# Reshaping a nanobody against a DUF47 family protein

The target, a DUF47 family protein from Solirubrobacterales: MTNERTQAYGRVVQTLDEIGATKLLPAEQARIRDAADILIFASDLDEVREALRDMGDLAEHLLASGRWLEERVDKLAADLLACGPTAVPAAA

The starting nanobody (VHH): QLQLVESGGGLVQAGGSMRLSCAASGTIAFQDVGWHRQAPGKQRELVARIDYKITSYDDSVKGRFTISRDNTKNTVYLQMNSLKVEDTAVYYCAASKDLSASLSTEDYDYWGQGTQVTVSS

Predicted starting complex, target first:
Amino acid sequence: MTNERTQAYGRVVQTLDEIGATKLLPAEQARIRDAADILIFASDLDEVREALRDMGDLAEHLLASGRWLEERVDKLAADLLACGPTAVPAAA
Amino acid sequence: QLQLVESGGGLVQAGGSMRLSCAASGTIAFQDVGWHRQAPGKQRELVARIDYKITSYDDSVKGRFTISRDNTKNTVYLQMNSLKVEDTAVYYCAASKDLSASLSTEDYDYWGQGTQVTVSS
Repeated sequence: MTNERTQAYGRVVQTLDEIGATKLLPAEQARIRDAADILIFASDLDEVREALRDMGDLAEHLLASGRWLEERVDKLAADLLACGPTAVPAAA
Repeated sequence: QLQLVESGGGLVQAGGSMRLSCAASGTIAFQDVGWHRQAPGKQRELVARIDYKITSYDDSVKGRFTISRDNTKNTVYLQMNSLKVEDTAVYYCAASKDLSASLSTEDYDYWGQGTQVTVSS
């Protein structure tokens, strides 16, 4: 695991600590944490894609509902992508 | 709804370089993003693709074009080097919610308006 990935994971946790209780539902907080955990420990591309699909659905919801501004969504998205491995074994 | 706007096209001499940008009105970090092109009288073709951190390229541009994503700016780029006259086309940015190992042009859901690239000899 690279230093960049560890730092990105830390930034996701920091975001949840700073704004989770005030800007997210408990289920949404859990989804974000679960995605970060999957990405940091990913063993294949299917796990990565499933996590990213869920985060895409959440991001679209937060933007469309007006709950988050694009800048906040983009920062979270960048941090989540940085959690994932640079090289992922082929799924099959 | 996700909107895509291409920029950076224009006239360039053969052997030159150009960088195209695709800016999105919603996050594209979690999307499969492809650059496509359509030359006059030809079918639209997928040129370069980024899915998560995995990139792939049509054989005609491999080694000359590089796709990249800057999620802090919600933008995808196509760096085009060693340009040839046959690279002349309208270039389109497209995105798909379906994350897959292989997509064709028909699998992309969201399209930009296109930007003209003209390579002169």

Numbering runs sequentially along each chain and follows no antibody scheme. All structures and binding effects here are computed, and none has been tested experimentally.

The site is a helical surface with an adjoining loop around target G84 and P85. Its hydrophobic middle includes target L52, M55, A77 and L81, flanked by charged R49, E60 and E70. Each round mutates the template, meaning the best design so far.

## Round 1

We begin with D51→E in CDR2 and S100→I in CDR3. Both original residues engage target R49, D51 through a salt bridge and S100 through a backbone hydrogen bond.

In the complex, this pair is predicted to be affinity-neutral, so the template stays. E51 keeps the bridge and also rests against the arginine, while I100 only grazes it. A small gain and a small loss may cancel.

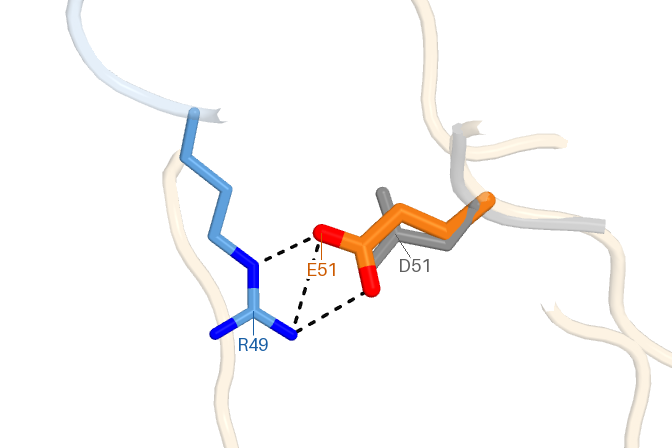
D51→E beside target R49, with the old side chain gray, the new one orange and the target blue. The close-ups each come from a single predicted structure, whose polar contacts are dashed; some don't hold up in repeat predictions, and the text doesn't count them.

## Round 2

F30→K accompanies S100→W. F30, in CDR1, lies against target L52, M55, G56 and A77, and the S100 backbone bonds to target R49.

The prediction is a far worse binder, and the pair is dropped. No reliable pose emerges, so new contacts cannot be read. Burying a charge in a hydrophobic patch is probably costly, though the tryptophan may contribute.

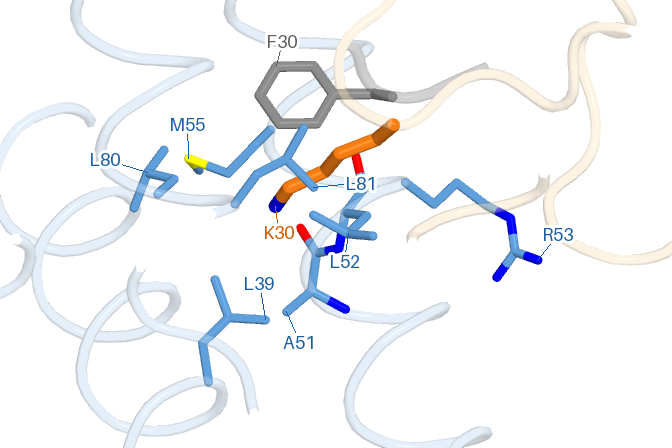
F30→K laid onto the template's pose, near target L52, M55, L80 and L81.

## Round 3

F30→S replaces the same ring, while A101→W enlarges a residue that just brushes target R49.

With these applied, predicted binding is greatly reduced, and neither is kept. The model cannot place this variant with confidence. Serine is plausibly too small and polar to cover the patch around target M55.

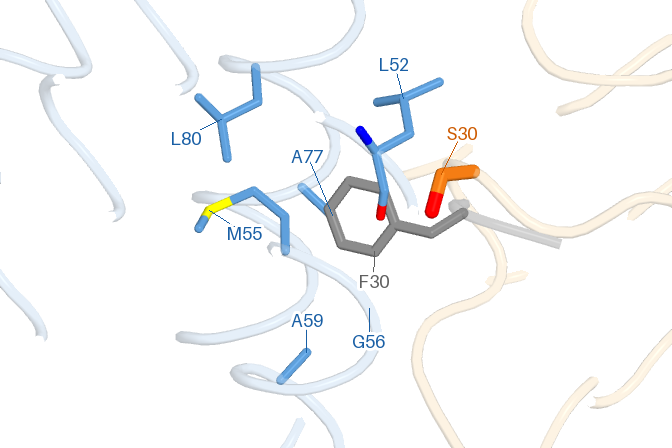
F30→S laid onto the template's pose, near target L52, M55, G56 and A77.

## Round 4

F30→I comes with I54→N and S100→F. The old residues meet the target's hydrophobic patch, L45 and R49, respectively.

Predicted binding moves sharply downward, leaving the template in place. The pose is again unresolved. Branched isoleucine may be a poor substitute for a flat ring, but any of the three mutations could be responsible.

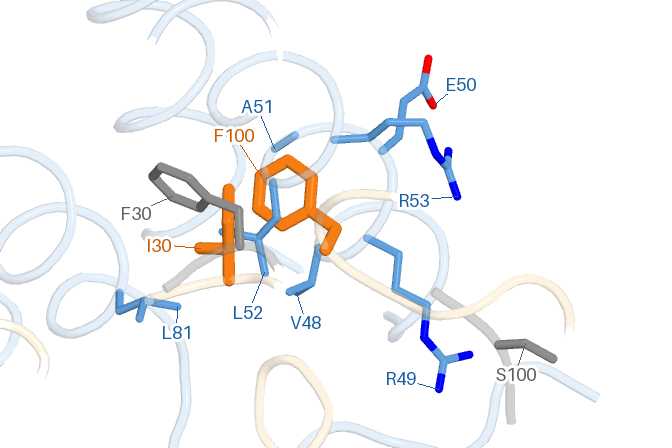
F30→I and S100→F laid onto the template's pose, near target R49, L52, R53 and L81.

## Round 5

F30→L is paired with Y52→F. While F30 covers the central patch, Y52 nestles against target V48, L52, L81 and G84 and hydrogen-bonds to the backbone of target P85.

The combination is computed to be strongly affinity-reducing and is discarded, with no dependable pose to inspect. Both replacements are hydrophobic, which suggests that the ring at 30, the hydroxyl at 52, or both supply something more specific.

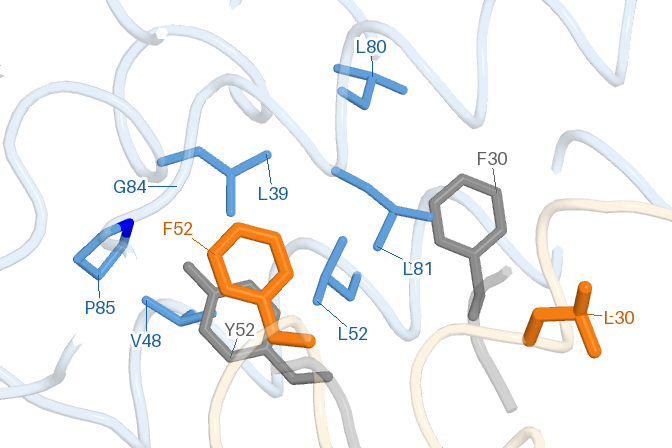
Y52→F and F30→L among target V48, L52, L81, G84 and P85.

## Round 6

D51→E returns with S100→G and D109→Q. D51 and S100 engage target R49, whereas D109 has no stable target contact.

This is predicted to be a better binder and becomes the template. E51 holds the salt bridge, G100 skims target R49, and Q109 stays off the target. Binder A29 now meets target L81, and binder R49 no longer crowds target R49. Relieving that repulsion may help, although no single mutation can take the credit.

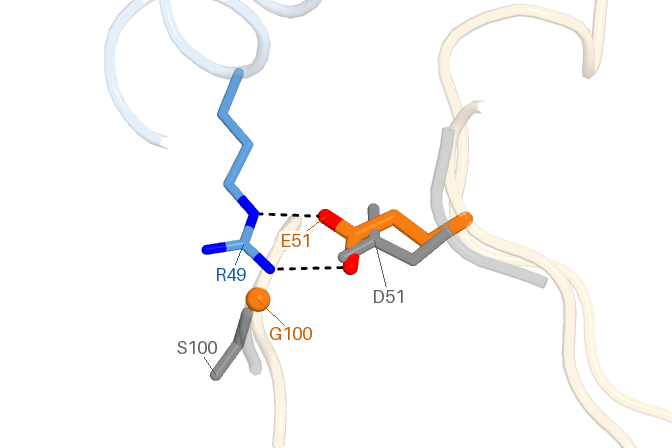
D51→E and S100→G beside target R49.

## Round 7

Next come Y52→W, L99→W and G100→Q. Y52 bonds to the target P85 backbone, L99 lies against target R49 and L52, and G100 grazes that arginine.

With all three applied, modelled binding is much reduced, so the template stands. W52 reaches target L39 and L45, W99 adds target R53, and Q100 makes no lasting contact. However, the P85 hydrogen bond disappears, as does the one from binder K53 to target L81. Extra bulk apparently cannot compensate for those bonds.

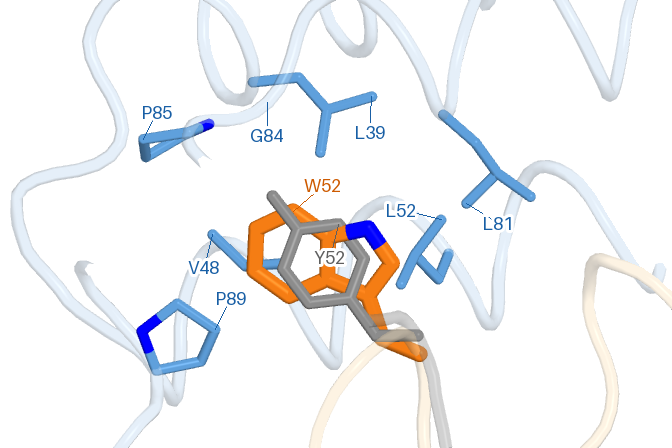
Y52→W among target L39, V48, L52, G84 and P85.

## Round 8

G26→R, Y52→L and K97→M alter three polar contact points. The G26 backbone bonds to target E70, Y52 bonds to target P85, and K97 forms a salt bridge with target E60.

The predicted direction is steeply downward, and nothing carries forward. The pose is uncertain, but leucine lacks a hydroxyl and methionine a charge, so two anchors are probably lost.

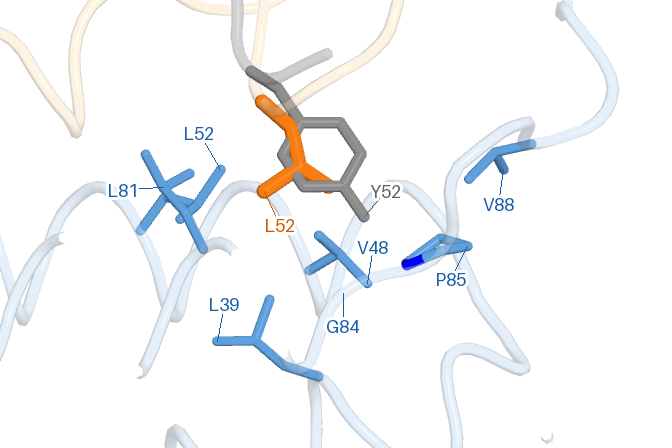
Y52→L among target V48, L52, L81, G84 and P85.

## Round 9

D32→V in CDR1 and S56→D in CDR2 change residues with no persistent target contact.

For the complex, the pair is predicted to be affinity-enhancing, and both join the template. Neither new side chain engages the target. Binder L99 gains contact with target R53, while binder N74 loses a hydrogen bond to target E70. These contacts do not clearly explain the gain; an effect on loop shape is possible.

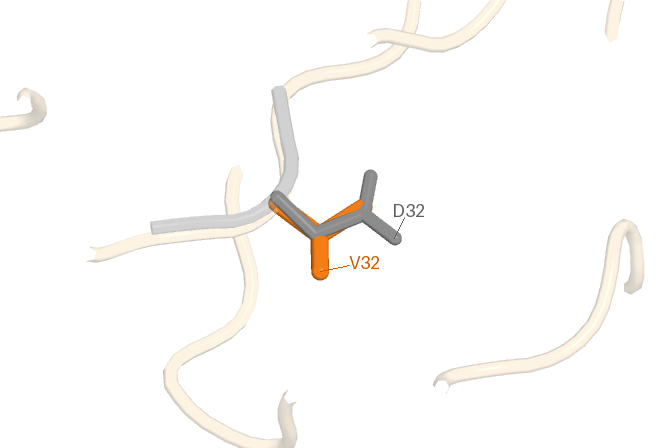
D32→V, with no target residue near enough to draw.

## Round 10

G26→R is now combined with A29→T and L99→F. G26 bonds to target E70, A29 lightly touches target A77 and L81, and L99 rests on target R49, L52 and R53.

The model suggests a worse binder, which is set aside. R26 lies against target L63 and E70 without the backbone bond, T29 packs more closely, and F99 keeps leucine's partners. Binder T27 and N71 lose target V73 and A78, so the larger residues may displace this edge of the interface.

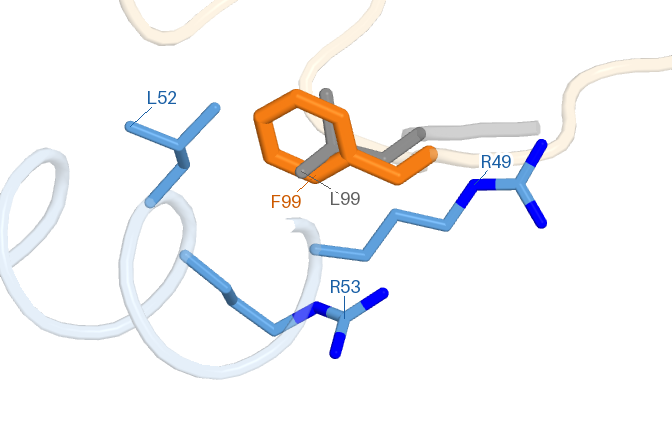
L99→F beside target R49, L52 and R53.

## Round 11

E51→D and Q109→D restore two starting residues. E51 pairs with target R49, and Q109 has no regular partner on the target.

With both reverted, binding is expected to be greatly reduced, so the template keeps E51 and Q109. D51 still forms the bridge and D109 stays off the target, leaving the loss unexplained by contacts. At least one position seems to matter, perhaps through side-chain reach or overall charge.

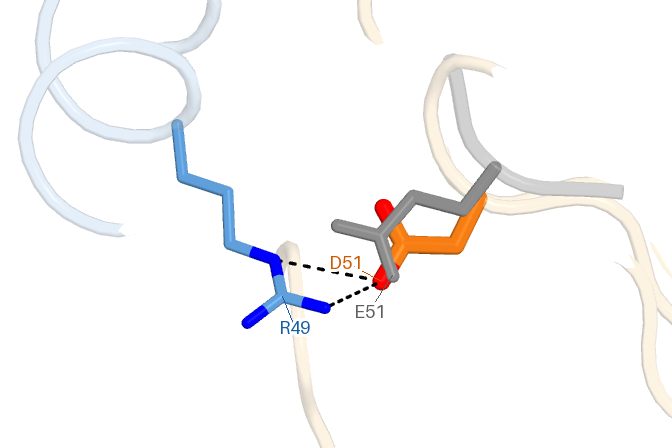
E51→D beside target R49.

## Round 12

K97→R and G100→S both fall in CDR3, where K97 pairs with target E60 and G100 brushes target R49.

Computed binding heads downward, and the template is unchanged. Yet R97 bridges both target D57 and E60, S100 still grazes target R49, and binder L99 gains a backbone bond to that arginine. The contacts do not account for the decline: an added salt bridge is no guarantee of improvement.

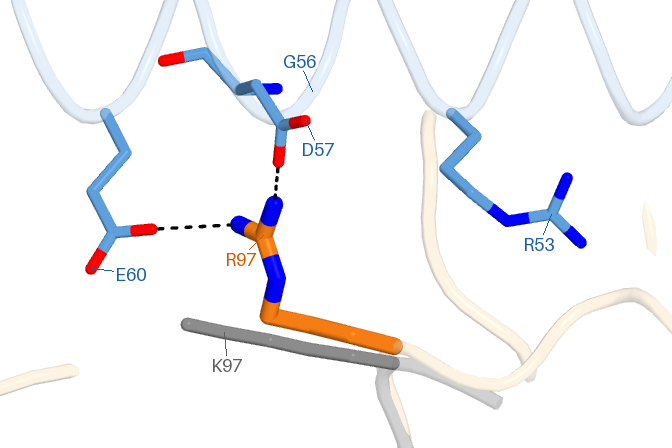
K97→R near target R53, G56, D57 and E60.

## Round 13

G26→R appears with T27→I and G100→E. G26 bonds to target E70, T27 sits against target V73, and G100 skims target R49.

The variant is predicted to be strongly affinity-reducing and is not kept. R26 loses the backbone bond, while I27 adds target A77. E100 bridges to target R49 but also approaches target D46. That repulsion and the lost bond may outweigh the additions.

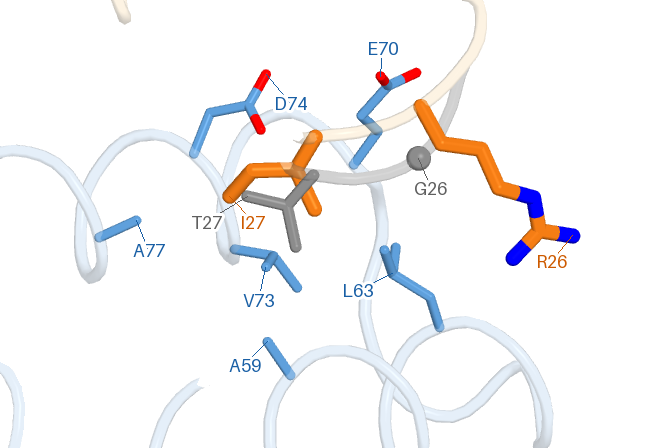
T27→I and G26→R near target L63, E70, V73 and A77.

## Round 14

A29→G and L99→A shorten two side chains. A29 grazes target A77 and L81, and L99 spans target R49, L52 and R53.

We get a worse predicted binder, so the template holds. A99 reaches only target R49, G29 just brushes target L81, and binder T27 loses target V73. Reduced hydrophobic coverage is a likely cause, and glycine may also loosen CDR1.

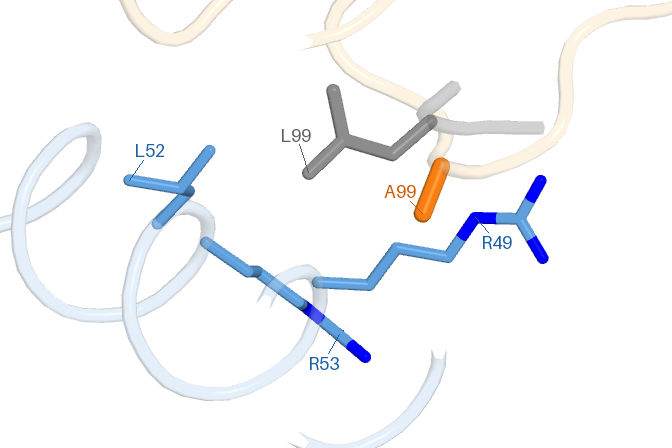
L99→A beside target R49, L52 and R53.

## Round 15

F30→T, K53→T and K97→H involve all three CDRs. F30 covers target L52, M55, G56, A59, A77 and L81. K53 bonds to the target backbone at L81 and G84, and K97 pairs with target E60.

With these in place, predicted binding is far weaker, and all are dropped. T30 retains only target L52 and G56, T53 switches to target T86, and H97 loses the bridge. The cost is plausibly shared among the three sites.

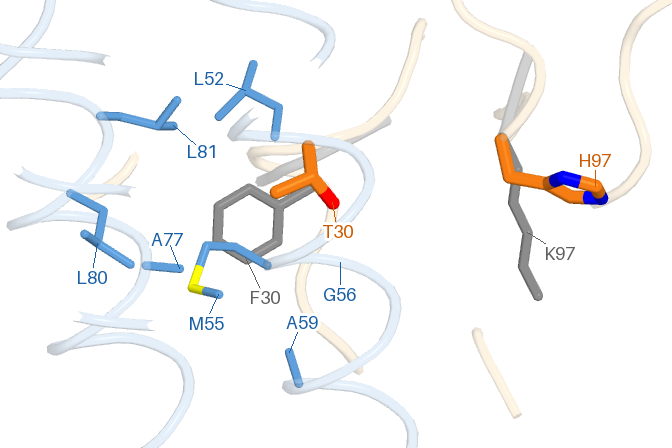
F30→T and K97→H with target L52, M55, G56, A77 and L81.

## Round 16

I54→V trims a residue touching target L45, and L103→Y changes one with no sustained target contact.

The predicted direction is upward, and this variant becomes the template. V54 still meets target L45, and Y103 remains off the interface. The contacts offer no explanation, and the two effects cannot be separated.

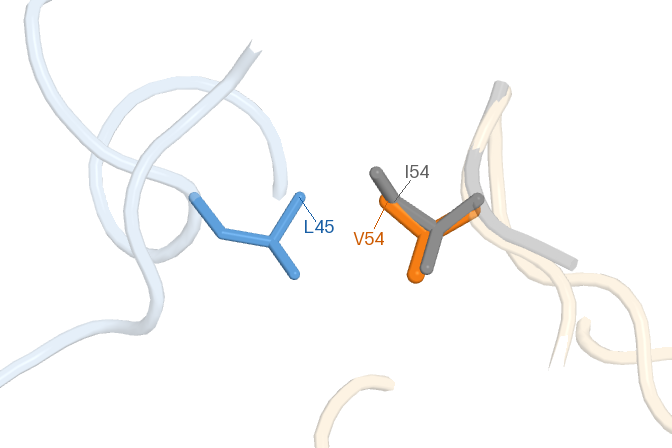
I54→V beside target L45.

## Round 17

E51→D is paired with Y52→V. E51 bridges to target R49, while Y52 lies among target L45, V48, L52 and V88 and bonds to the target backbone at G84 and P85.

In the modelled complex this is strongly affinity-reducing, and the template stays. D51 keeps the bridge, but V52 touches only target L52. Binder G26 loses its bond to target E70, and binder F30 and K53 lose their contacts with target L81. This suggests that tyrosine helps seat the whole nanobody, though D51 may share the blame.

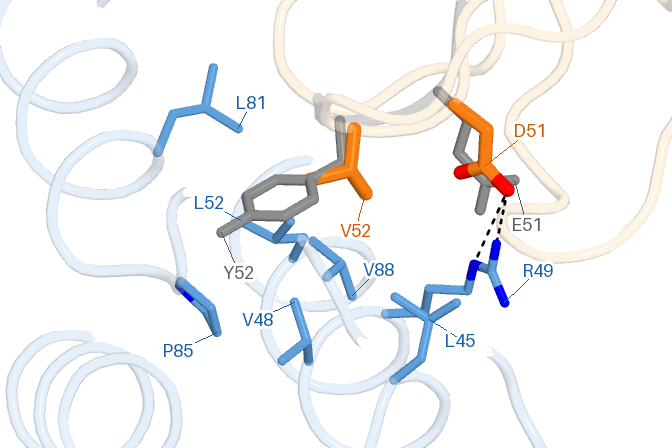
Y52→V and E51→D near target V48, R49, L52 and P85.

## The final design

The best design is the template from round 16: QLQLVESGGGLVQAGGSMRLSCAASGTIAFQVVGWHRQAPGKQRELVARIEYKVTDYDDSVKGRFTISRDNTKNTVYLQMNSLKVEDTAVYYCAASKDLGASYSTEDYQYWGQGTQVTVSS

It carries D32→V, D51→E, I54→V, S56→D, S100→G, L103→Y and D109→Q. Its interface is confidently modelled, and it is predicted to bind far better than the start.

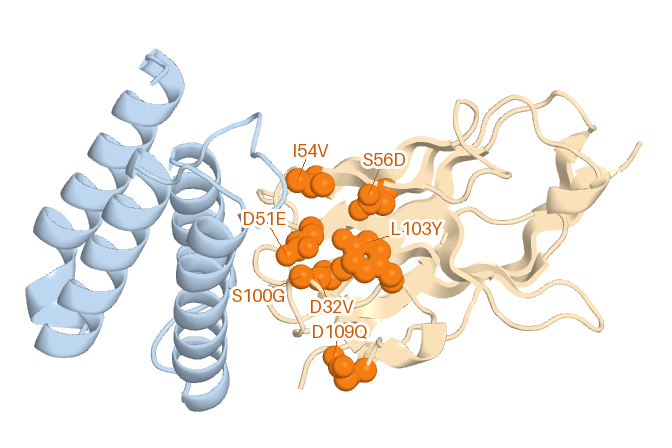
The final complex, with the target pale blue, the binder pale orange and side chains that differ from the start as orange spheres.

## What this target wants

The predictions favor two aromatic anchors on the binder: phenylalanine at 30 for the hydrophobic patch between the helices, and tyrosine at 52 to combine packing with hydrogen bonds to the target loop. Around them, they favor K53 against the target backbone, E51 opposite target R49, K97 opposite target E60, and moderate aliphatic side chains at 54 and 99. Glycine is preferred at binder 26 and 100. Binder V32, D56, Y103 and Q109 accompany predicted gains without steady contacts, so their individual roles remain uncertain.

Because the mutations come in groups, these preferences are inferences. On that basis, the predictions argue against replacing either aromatic anchor, putting arginine at 26, shortening E51 or L99, and trading backbone hydrogen bonds for extra bulk.